The target is a LytR/AlgR family response regulator transcription factor from Paraclostridium.

Target sequence: MKIAICDDEKIYRDTVKSYIAKFSKSIDTSITIFEYDSGLKLLDDINDKDFDLIILDIVMDDIDGIETAKKIRFLDKEVCIVFLTNYSEYAIKGYGLNVYEYLLKESLNEEKLKKIILEVKKIKKLGL

Starting nanobody, numbered sequentially along its chain: QVQLVESGGGLVQAGGSLRLSCAASGRTSSIAIMGWFRQAPGKERDIVAAIILSLDVTYYADSVKGRFTISRDNAKNTVYLQMNSLKPEDTAVYYCNAQDRFGWPWGEPNSWGQGTQVTVSS

Backbone model:
């Protein structure tokens, strides 16, 4: 499973990686993580990496997560997108972009992330 | 699959109130966001209000802000639109919509109800 983490703040990328590392052995799935500190850098790789899941912050410099997700959907209608953000008031702008889930950074934990990854695994295997 | 059934529309005098209901059935645990849209004759379908279910975050179009309230009842898998201080320009067919997490990519990511007519007389 290829997972992109896109957030301009390293501490949140590291938090997500830490949670994945804690449960990755127990879920019998090879996980490869790609990190991006901007939406533009993520978009450069979309066609080459064929991601299964993108964990995306909304408030970022240059291009925000909503604009990033719009551009992703123009190129890839199948990738699962999860917004992970401190700014719940902007999350509604993801309506119509087929966002899999909306999470607050303050409420994220290992079990929530494990549940999402297991659900994405089921979708991608059933769809293939 | 998610199936949506709207109810609660009708004829009401200007300044009156109505409460719309949207009952969801099927794979309701897969719904990420629900919204109300409206379509007046000869116009496009426009968003009215929405709720992100995991966050309880709500959105309102400027034309209804302060008059309409979206809410949900998780026990009944039902989303409501309370419409107060109704105006003739609120006259439309009101549709419920849901974005289904599992409907992707092998089906429509969105699910629509049949619509319910709201008519506000002067």
């Amino acid at each position: 499973m290829k997972i992109a983490i896109c957030d301009d703040e390293k501490i949140y990328r590291d938090t997500v990686k830490s949670y994945i590392a804690k449960f990755s052995k127990s879920i019998d799935t090879s996980i490869t993580i790609f990190e991006y500190d901007s939406g533009l850098k993520l978009l450069d790789d979309i066609n080459d990496k064929d991601f299964d899941l993108i964990i995306l912050d909304i408030v970022m410099d240059d291009i925000d997560g909503i604009e990033t997700a719009k551009k992703i959907r123009f190129l890839d209608k199948e990738v699962c997108i999860v917004f992970l953000t401190n700014y719940s008031e902007y999350a509604i702008k993801g309506y119509g972009l087929n966002v899999y889930e909306y999470l607050l950074k303050e409420s994220l934990n290992e079990e929530k992330l494990k549940k999402i990854i297991l659900e994405v695994k089921k979708i991608k295997k059933l769809g293939l | 699959q998610v199936q949506l059934v709207e109810s609660g529309g009708g004829l009401v005098q200007a300044g009156g109130s109505l409460r719309l209901s949207c009952a969801a059935s099927g794979r309701t645990s897969s719904i990420a966001i629900m919204g109300w849209f409206r379509q007046a004759p000869g116009k496009e379908r426009d968003i009215v209000a929405a709720i992100i279910l995991s966050l309880d975050v709500t959105y309102y179009a400027d034309s209804v802000k302060g008059r309409f309230t979206i809410s949900r009842d998780n026990a009944k898998n039902t989303v409501y639109l309370q419409m107060n201080s109704l105006k003739p320009e609120d006259t439309a067919v009101y549709y419920c919509n849901a974005q289904d997490r599992f409907g992707w990519p092998w089906g429509e990511p969105n699910s629509w109800g049949q619509g319910t007519q709201v008519t506000v007389s002067s």

Every structure and binding outcome described here is computed rather than measured.

What happens if the binder changes G to R at position 35, I to V at 51 and N to Q at 97? G35 in CDR1 and N97 in CDR3 hydrogen-bond to target Y95, while I51 has no lasting contact.

Prediction: The design comes out behind, so the starting sequence remains the baseline. No reliable pose emerges, but the larger side chains at 35 and 97 may crowd target Y95.

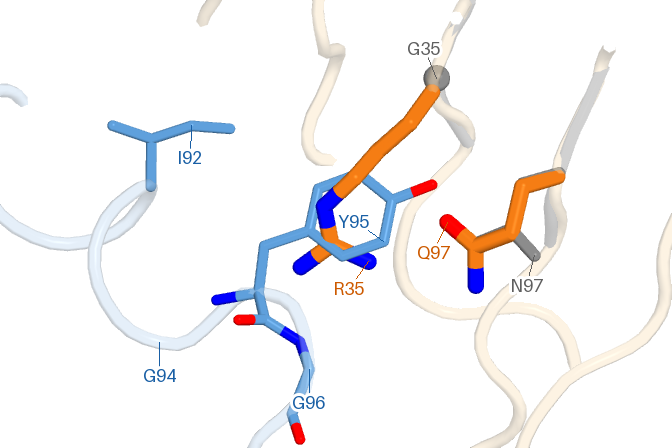
G to R at 35 and N to Q at 97, overlaid on the baseline pose near target Y95, with old side chains gray, new ones orange and target residues blue. Each close-up shows one of several predicted models, with close polar atoms joined by dashes; a bond that most other predictions lack is treated as absent in the text.

How about I to N at position 52 and Q to N at 99? I52 in CDR2 rests against target A91, I92 and Y102. Q99 in CDR3 touches target N98 and hydrogen-bonds to the backbone of target G96.

Prediction: Modelled binding is reduced, and the pose is uncertain. Asparagine may be too polar for the hydrophobic patch, or too short to reach the target backbone.

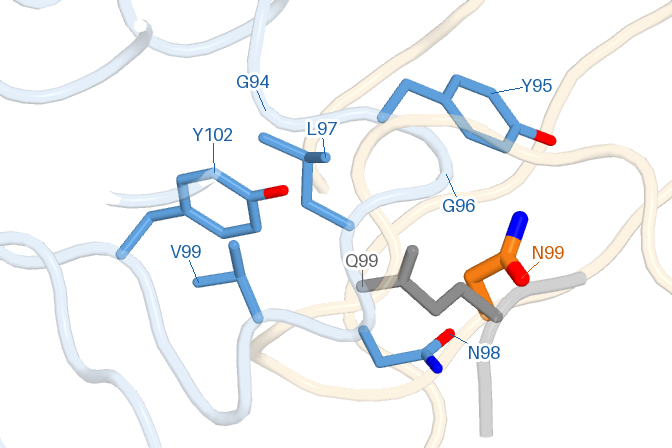
Q to N at 99, overlaid on the baseline pose near target G96 and N98.

What of V to L at position 57 and N to R at 97? V57 in CDR2 touches target S88, and N97 sits against target Y95.

Prediction: The pair is expected to hurt. The new contacts cannot be assigned, though arginine plausibly fits poorly where the compact asparagine makes its hydrogen bonds.

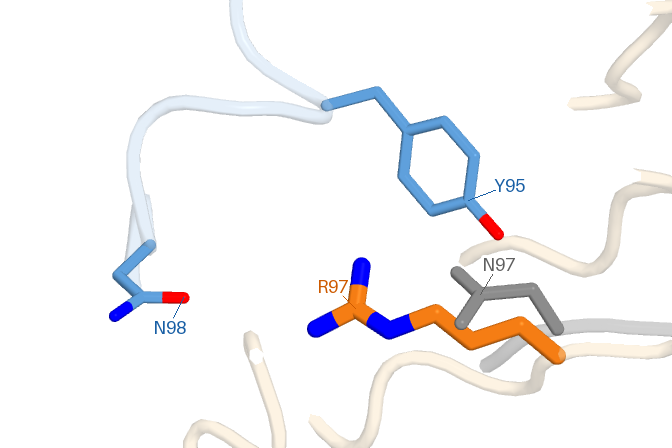
N to R at 97, with target Y95 and N98.

What follows from I to A at position 33, G to I at 103 and W to H at 104? I33 in CDR1 contacts target Y95. In CDR3, G103 has no regular partner and W104 leans on target K77.

Prediction: Computed affinity increases, and this becomes the baseline. A33 still contacts target Y95, and binder Q99 shifts its packing there from target N98. I103 grazes target K77 and N98, and H104 grazes target L128. Alanine may let the target tyrosine settle closer, but no substitution can be credited alone.

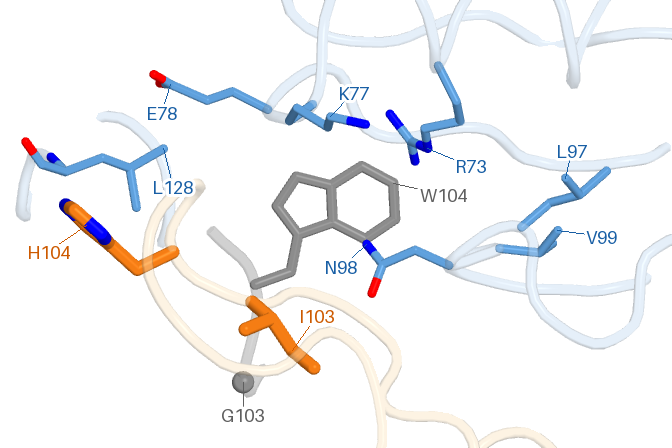
W to H at 104 and G to I at 103, with target K77, N98 and L128.

What does an added hydroxyl do, with F to Y at position 102? This CDR3 phenylalanine lies against target I123.

Prediction: It is predicted to stabilize the complex and is carried forward. The ring keeps target I123 and adds target Y100. Backbone hydrogen bonds also appear from binder R101 to target Y100 and from binder P109 to target N98, suggesting a better seated loop.

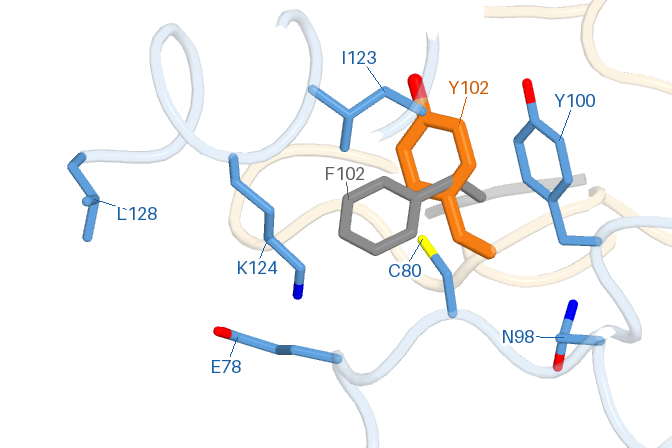
F to Y at 102, with target Y100 and I123.

And L to P at position 55? This CDR2 leucine nestles against target Y102 and L104.

Prediction: Expected affinity decreases sharply, with no dependable pose. Proline probably sacrifices leucine's hydrophobic reach and may distort the loop.

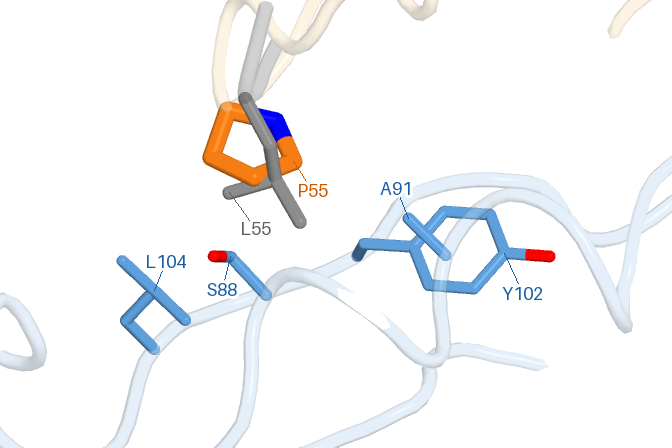
L to P at 55, with target Y102 and L104.

How does M to V at position 34 fare? This CDR1 methionine only brushes target Y95.

Prediction: Modelled binding is essentially unchanged, so the baseline keeps methionine. Valine brushes the same residue, suggesting that neither side chain contributes much to the interface.

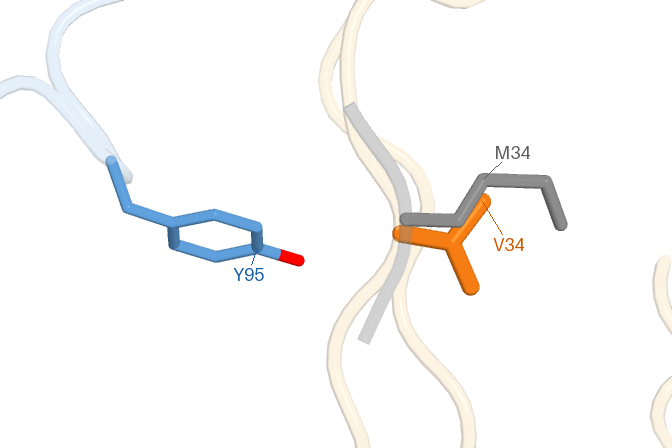
M to V at 34, with target Y95.

What about N to Y at position 97 and P to L at 105, both in CDR3? N97 hydrogen-bonds to target Y95, and P105 skims target E78.

Prediction: The design comes out far behind and cannot be placed reliably. A bulky ring replacing the small amide is the likelier cause, though losing proline could also alter the loop.

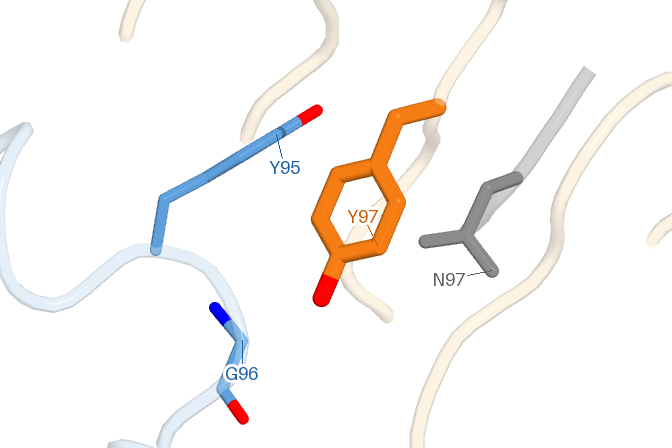
N to Y at 97, with target Y95 and G96.

What comes of L to Y at position 55 and R to Y at 101? L55 contacts target Y102 and L104. R101 in CDR3 lies along target Y100, bonds to its backbone and forms a salt bridge with target E101.

Prediction: These substitutions are expected to hurt greatly, and the pose is unresolved. Tyrosine cannot supply arginine's positive charge, and it may be too large at 55.

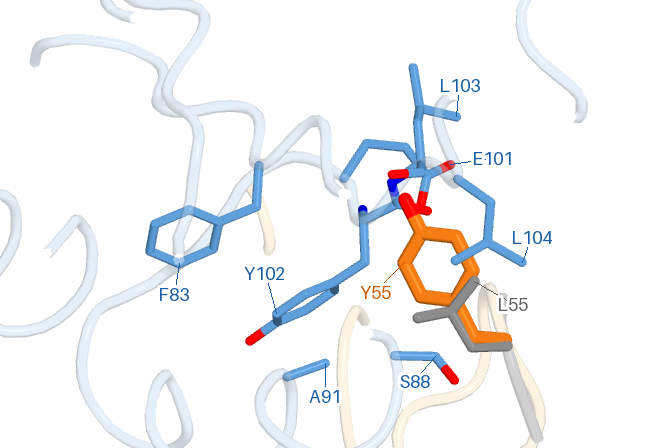
L to Y at 55, overlaid on the baseline pose near target Y102 and L104.

What if the design takes A to I at position 32 and W to P at 106? A32 in CDR1 lightly touches target V99 and Y100, while W106 in CDR3 has no consistent contact.

Prediction: It comes out about level and is not kept. I32 packs against target V99 and Y102, but backbone hydrogen bonds from binder D100 and R101 disappear, so gains and losses may cancel.

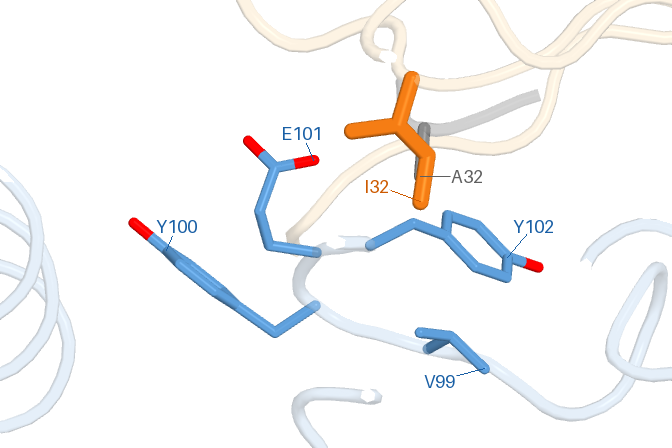
A to I at 32, with target V99, Y100 and Y102.

How do M to L at position 34, S to M at 54 and Y to G at 102 fare together? M34 grazes target Y95, and S54 in CDR2 hydrogen-bonds to target E101 and the backbone of target Y102. Binder Y102 contacts target Y100 and I123.

Prediction: Computed affinity decreases. L34 changes little, M54 offers packing in place of hydrogen bonds, and G102 merely brushes target N98. Losing either the serine's bonds or the ring's contacts could be responsible.

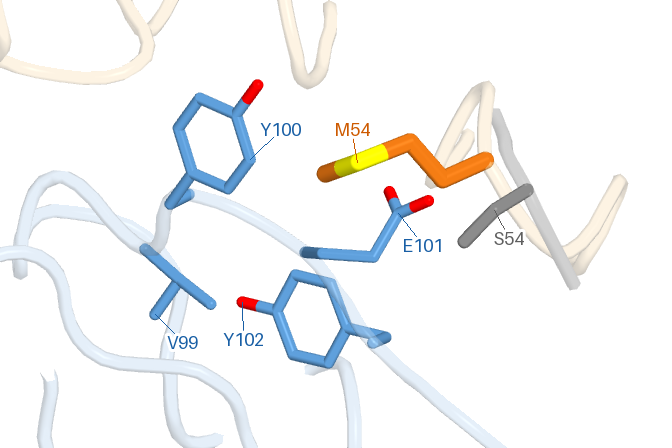
S to M at 54, with target Y100, E101 and Y102.

What about S to N at position 54 and Y to R at 59? S54 bonds to target E101 and Y102, and Y59, also in CDR2, covers target I92.

Prediction: The pair is predicted to destabilize the complex strongly. Both new residues keep the old partners, so local contacts do not explain the result. Arginine may suit the hydrophobic isoleucine poorly, and CDR3 also loses backbone bonds to target N98 and Y100.

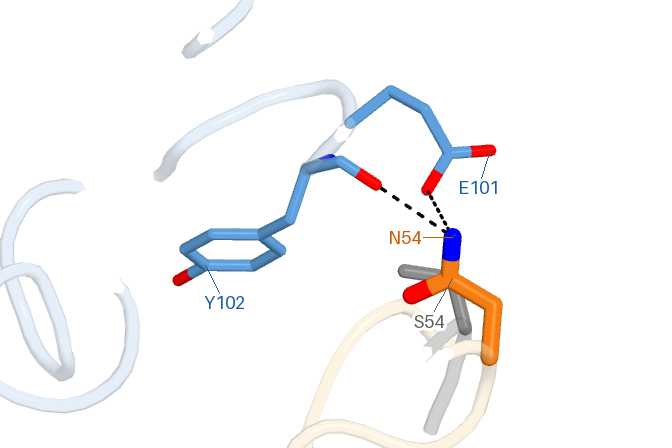
S to N at 54, with target E101 and Y102.

What happens in CDR3 with D to A at position 100 and P to A at 105? The backbone of D100 bonds to target N98, and P105 skims target E78.

Prediction: The design comes out ahead and becomes the baseline. The contacts stay the same and offer no explanation. A backbone bond needs no aspartate, so shedding that charge may make the loop easier to bury.

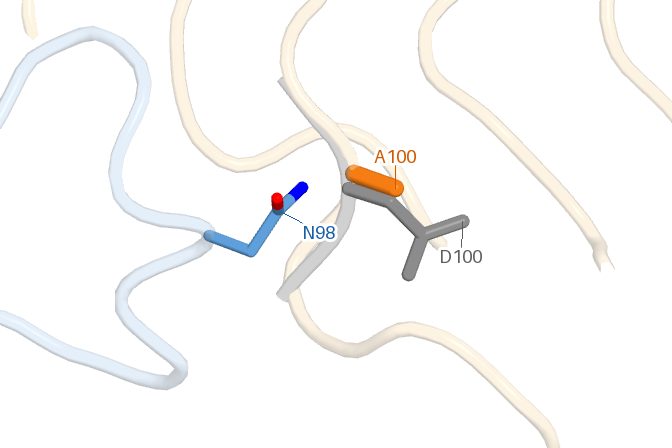
D to A at 100, with target N98.

What of A to R at position 50, N to L at 97 and R to H at 101? A50 in CDR2 sits against target I92 and Y95, N97 bonds to target Y95, and R101 engages target Y100 and E101.

Prediction: Modelled binding is greatly reduced, with no trustworthy pose. Crowding at 50, the missing amide at 97 and a weakened charge at 101 could all contribute.

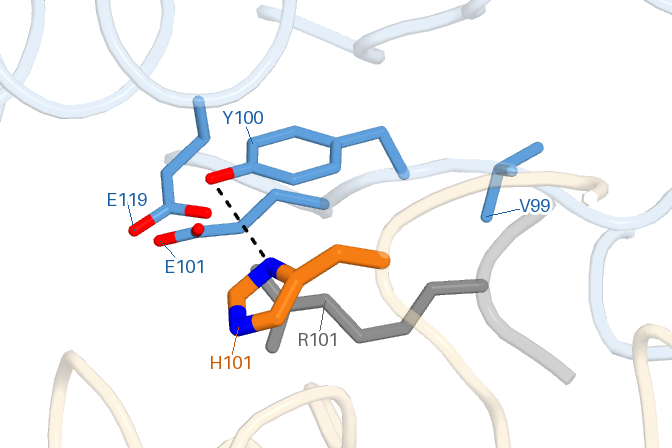
R to H at 101, with target Y100 and E101.

And L to F at position 53 with N to E at 110? L53 in CDR2 has no persistent partner, while N110 in CDR3 hydrogen-bonds to target N98.

Prediction: The pair is expected to help and joins the baseline. Neither new residue holds a contact with the target, so the gain is unexplained. An effect on loop shape is possible.

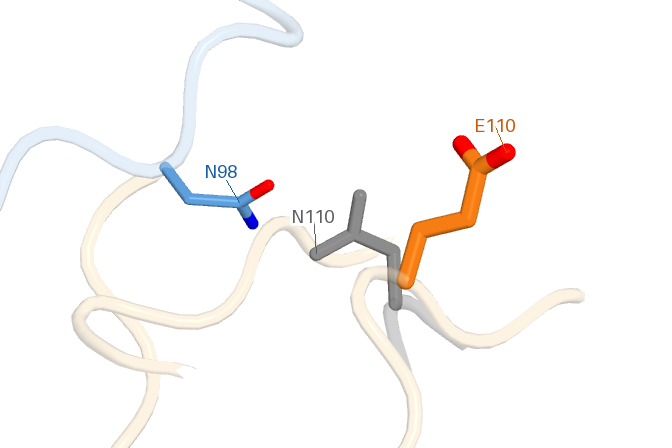
N to E at 110, with target N98.

What follows from L to F at position 55, Q to R at 99 and R to D at 101? L55 touches target S88, Y102 and L104, Q99 meets target Y95 and G96, and R101 pairs with target Y100 and E101.

Prediction: Expected affinity decreases steeply, and the placement is uncertain. Aspartate would probably repel target E101, and the other substitutions add bulk where there may be little room.

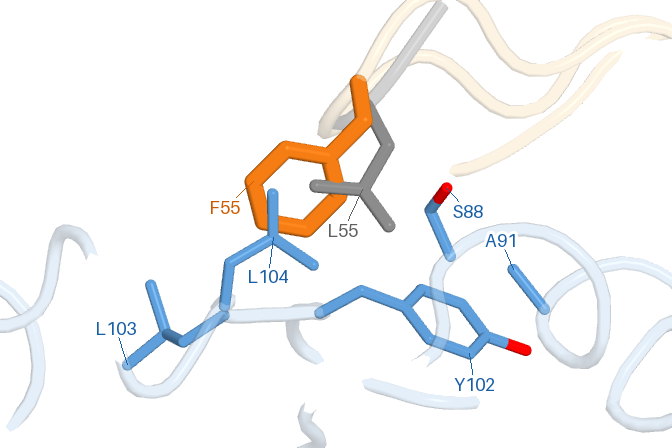
L to F at 55, overlaid on the baseline pose near target S88, Y102 and L104.

How about A to G at position 100, Y to M at 102 and I to V at 103? A100 and I103 contact target N98, while binder Y102 rests on target Y100 and I123.

Prediction: This design falls far behind. V103 reaches target K77, E78 and N98, but G100 loses its backbone bond and M102 retains only target I123. A more flexible loop without its aromatic ring may seat poorly.

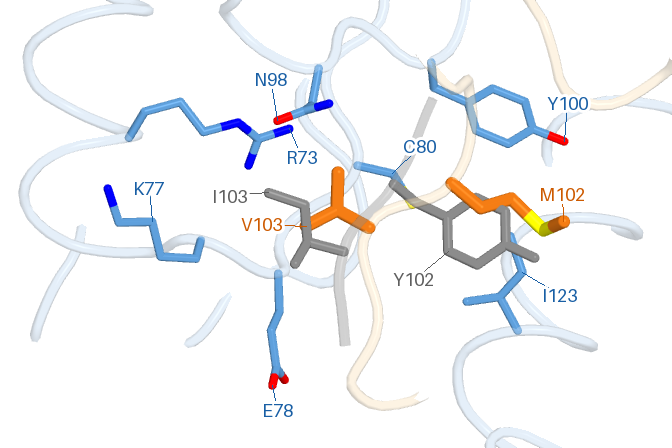
I to V at 103 and Y to M at 102, with target K77, E78, N98, Y100 and I123.

What do M to L at position 34 and Y to T at 102 do? M34 lightly touches target Y95, and binder Y102 spans target Y100 and I123.

Prediction: Computed binding is reduced. T102 bonds through its backbone to target N98 but gives up the ring's packing, and neighbouring CDR3 contacts rearrange. L34 still only grazes target Y95, making the lost tyrosine the likelier cause.

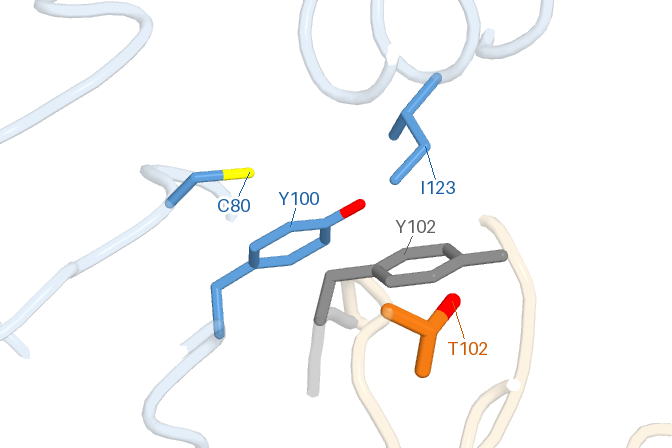
Y to T at 102, with target C80, Y100 and I123.

The best design overall is the baseline carrying A33, F53, A100, Y102, I103, H104, A105 and E110. It comes out far ahead of the start in the prediction, with a confidently modelled interface.

Final sequence: QVQLVESGGGLVQAGGSLRLSCAASGRTSSIAAMGWFRQAPGKERDIVAAIIFSLDVTYYADSVKGRFTISRDNAKNTVYLQMNSLKPEDTAVYYCNAQARYIHAWGEPESWGQGTQVTVSS

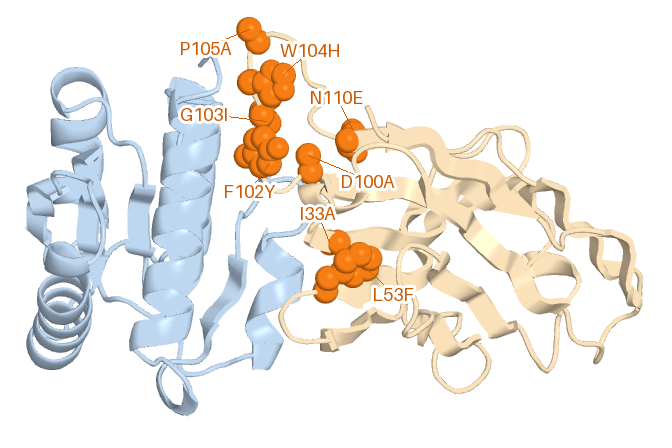
The final complex, with the target pale blue, the binder pale orange and side chains that differ from the start as orange spheres.

The predictions favor a binder that surrounds target Y95 with small residues at 33, 35 and 50, aromatic F37, and the amides N97 and Q99. In CDR2, they favor I52, L55, V57 and Y59 over the largely hydrophobic surface around target I92, Y102 and L104, with a small hydrogen-bonding serine at 54. In CDR3, they favor a positive arginine at 101 facing target E101, a tyrosine at 102 against target Y100 and I123, and backbone bonds from 100 and 109 to target N98.

They disfavor proline at binder position 55. Less certainly, because these substitutions come in combinations, they also disfavor aromatic rings at 55, arginine at 35, 50 or 59, and replacement of the binder's I52, S54, N97, Q99, R101 or Y102.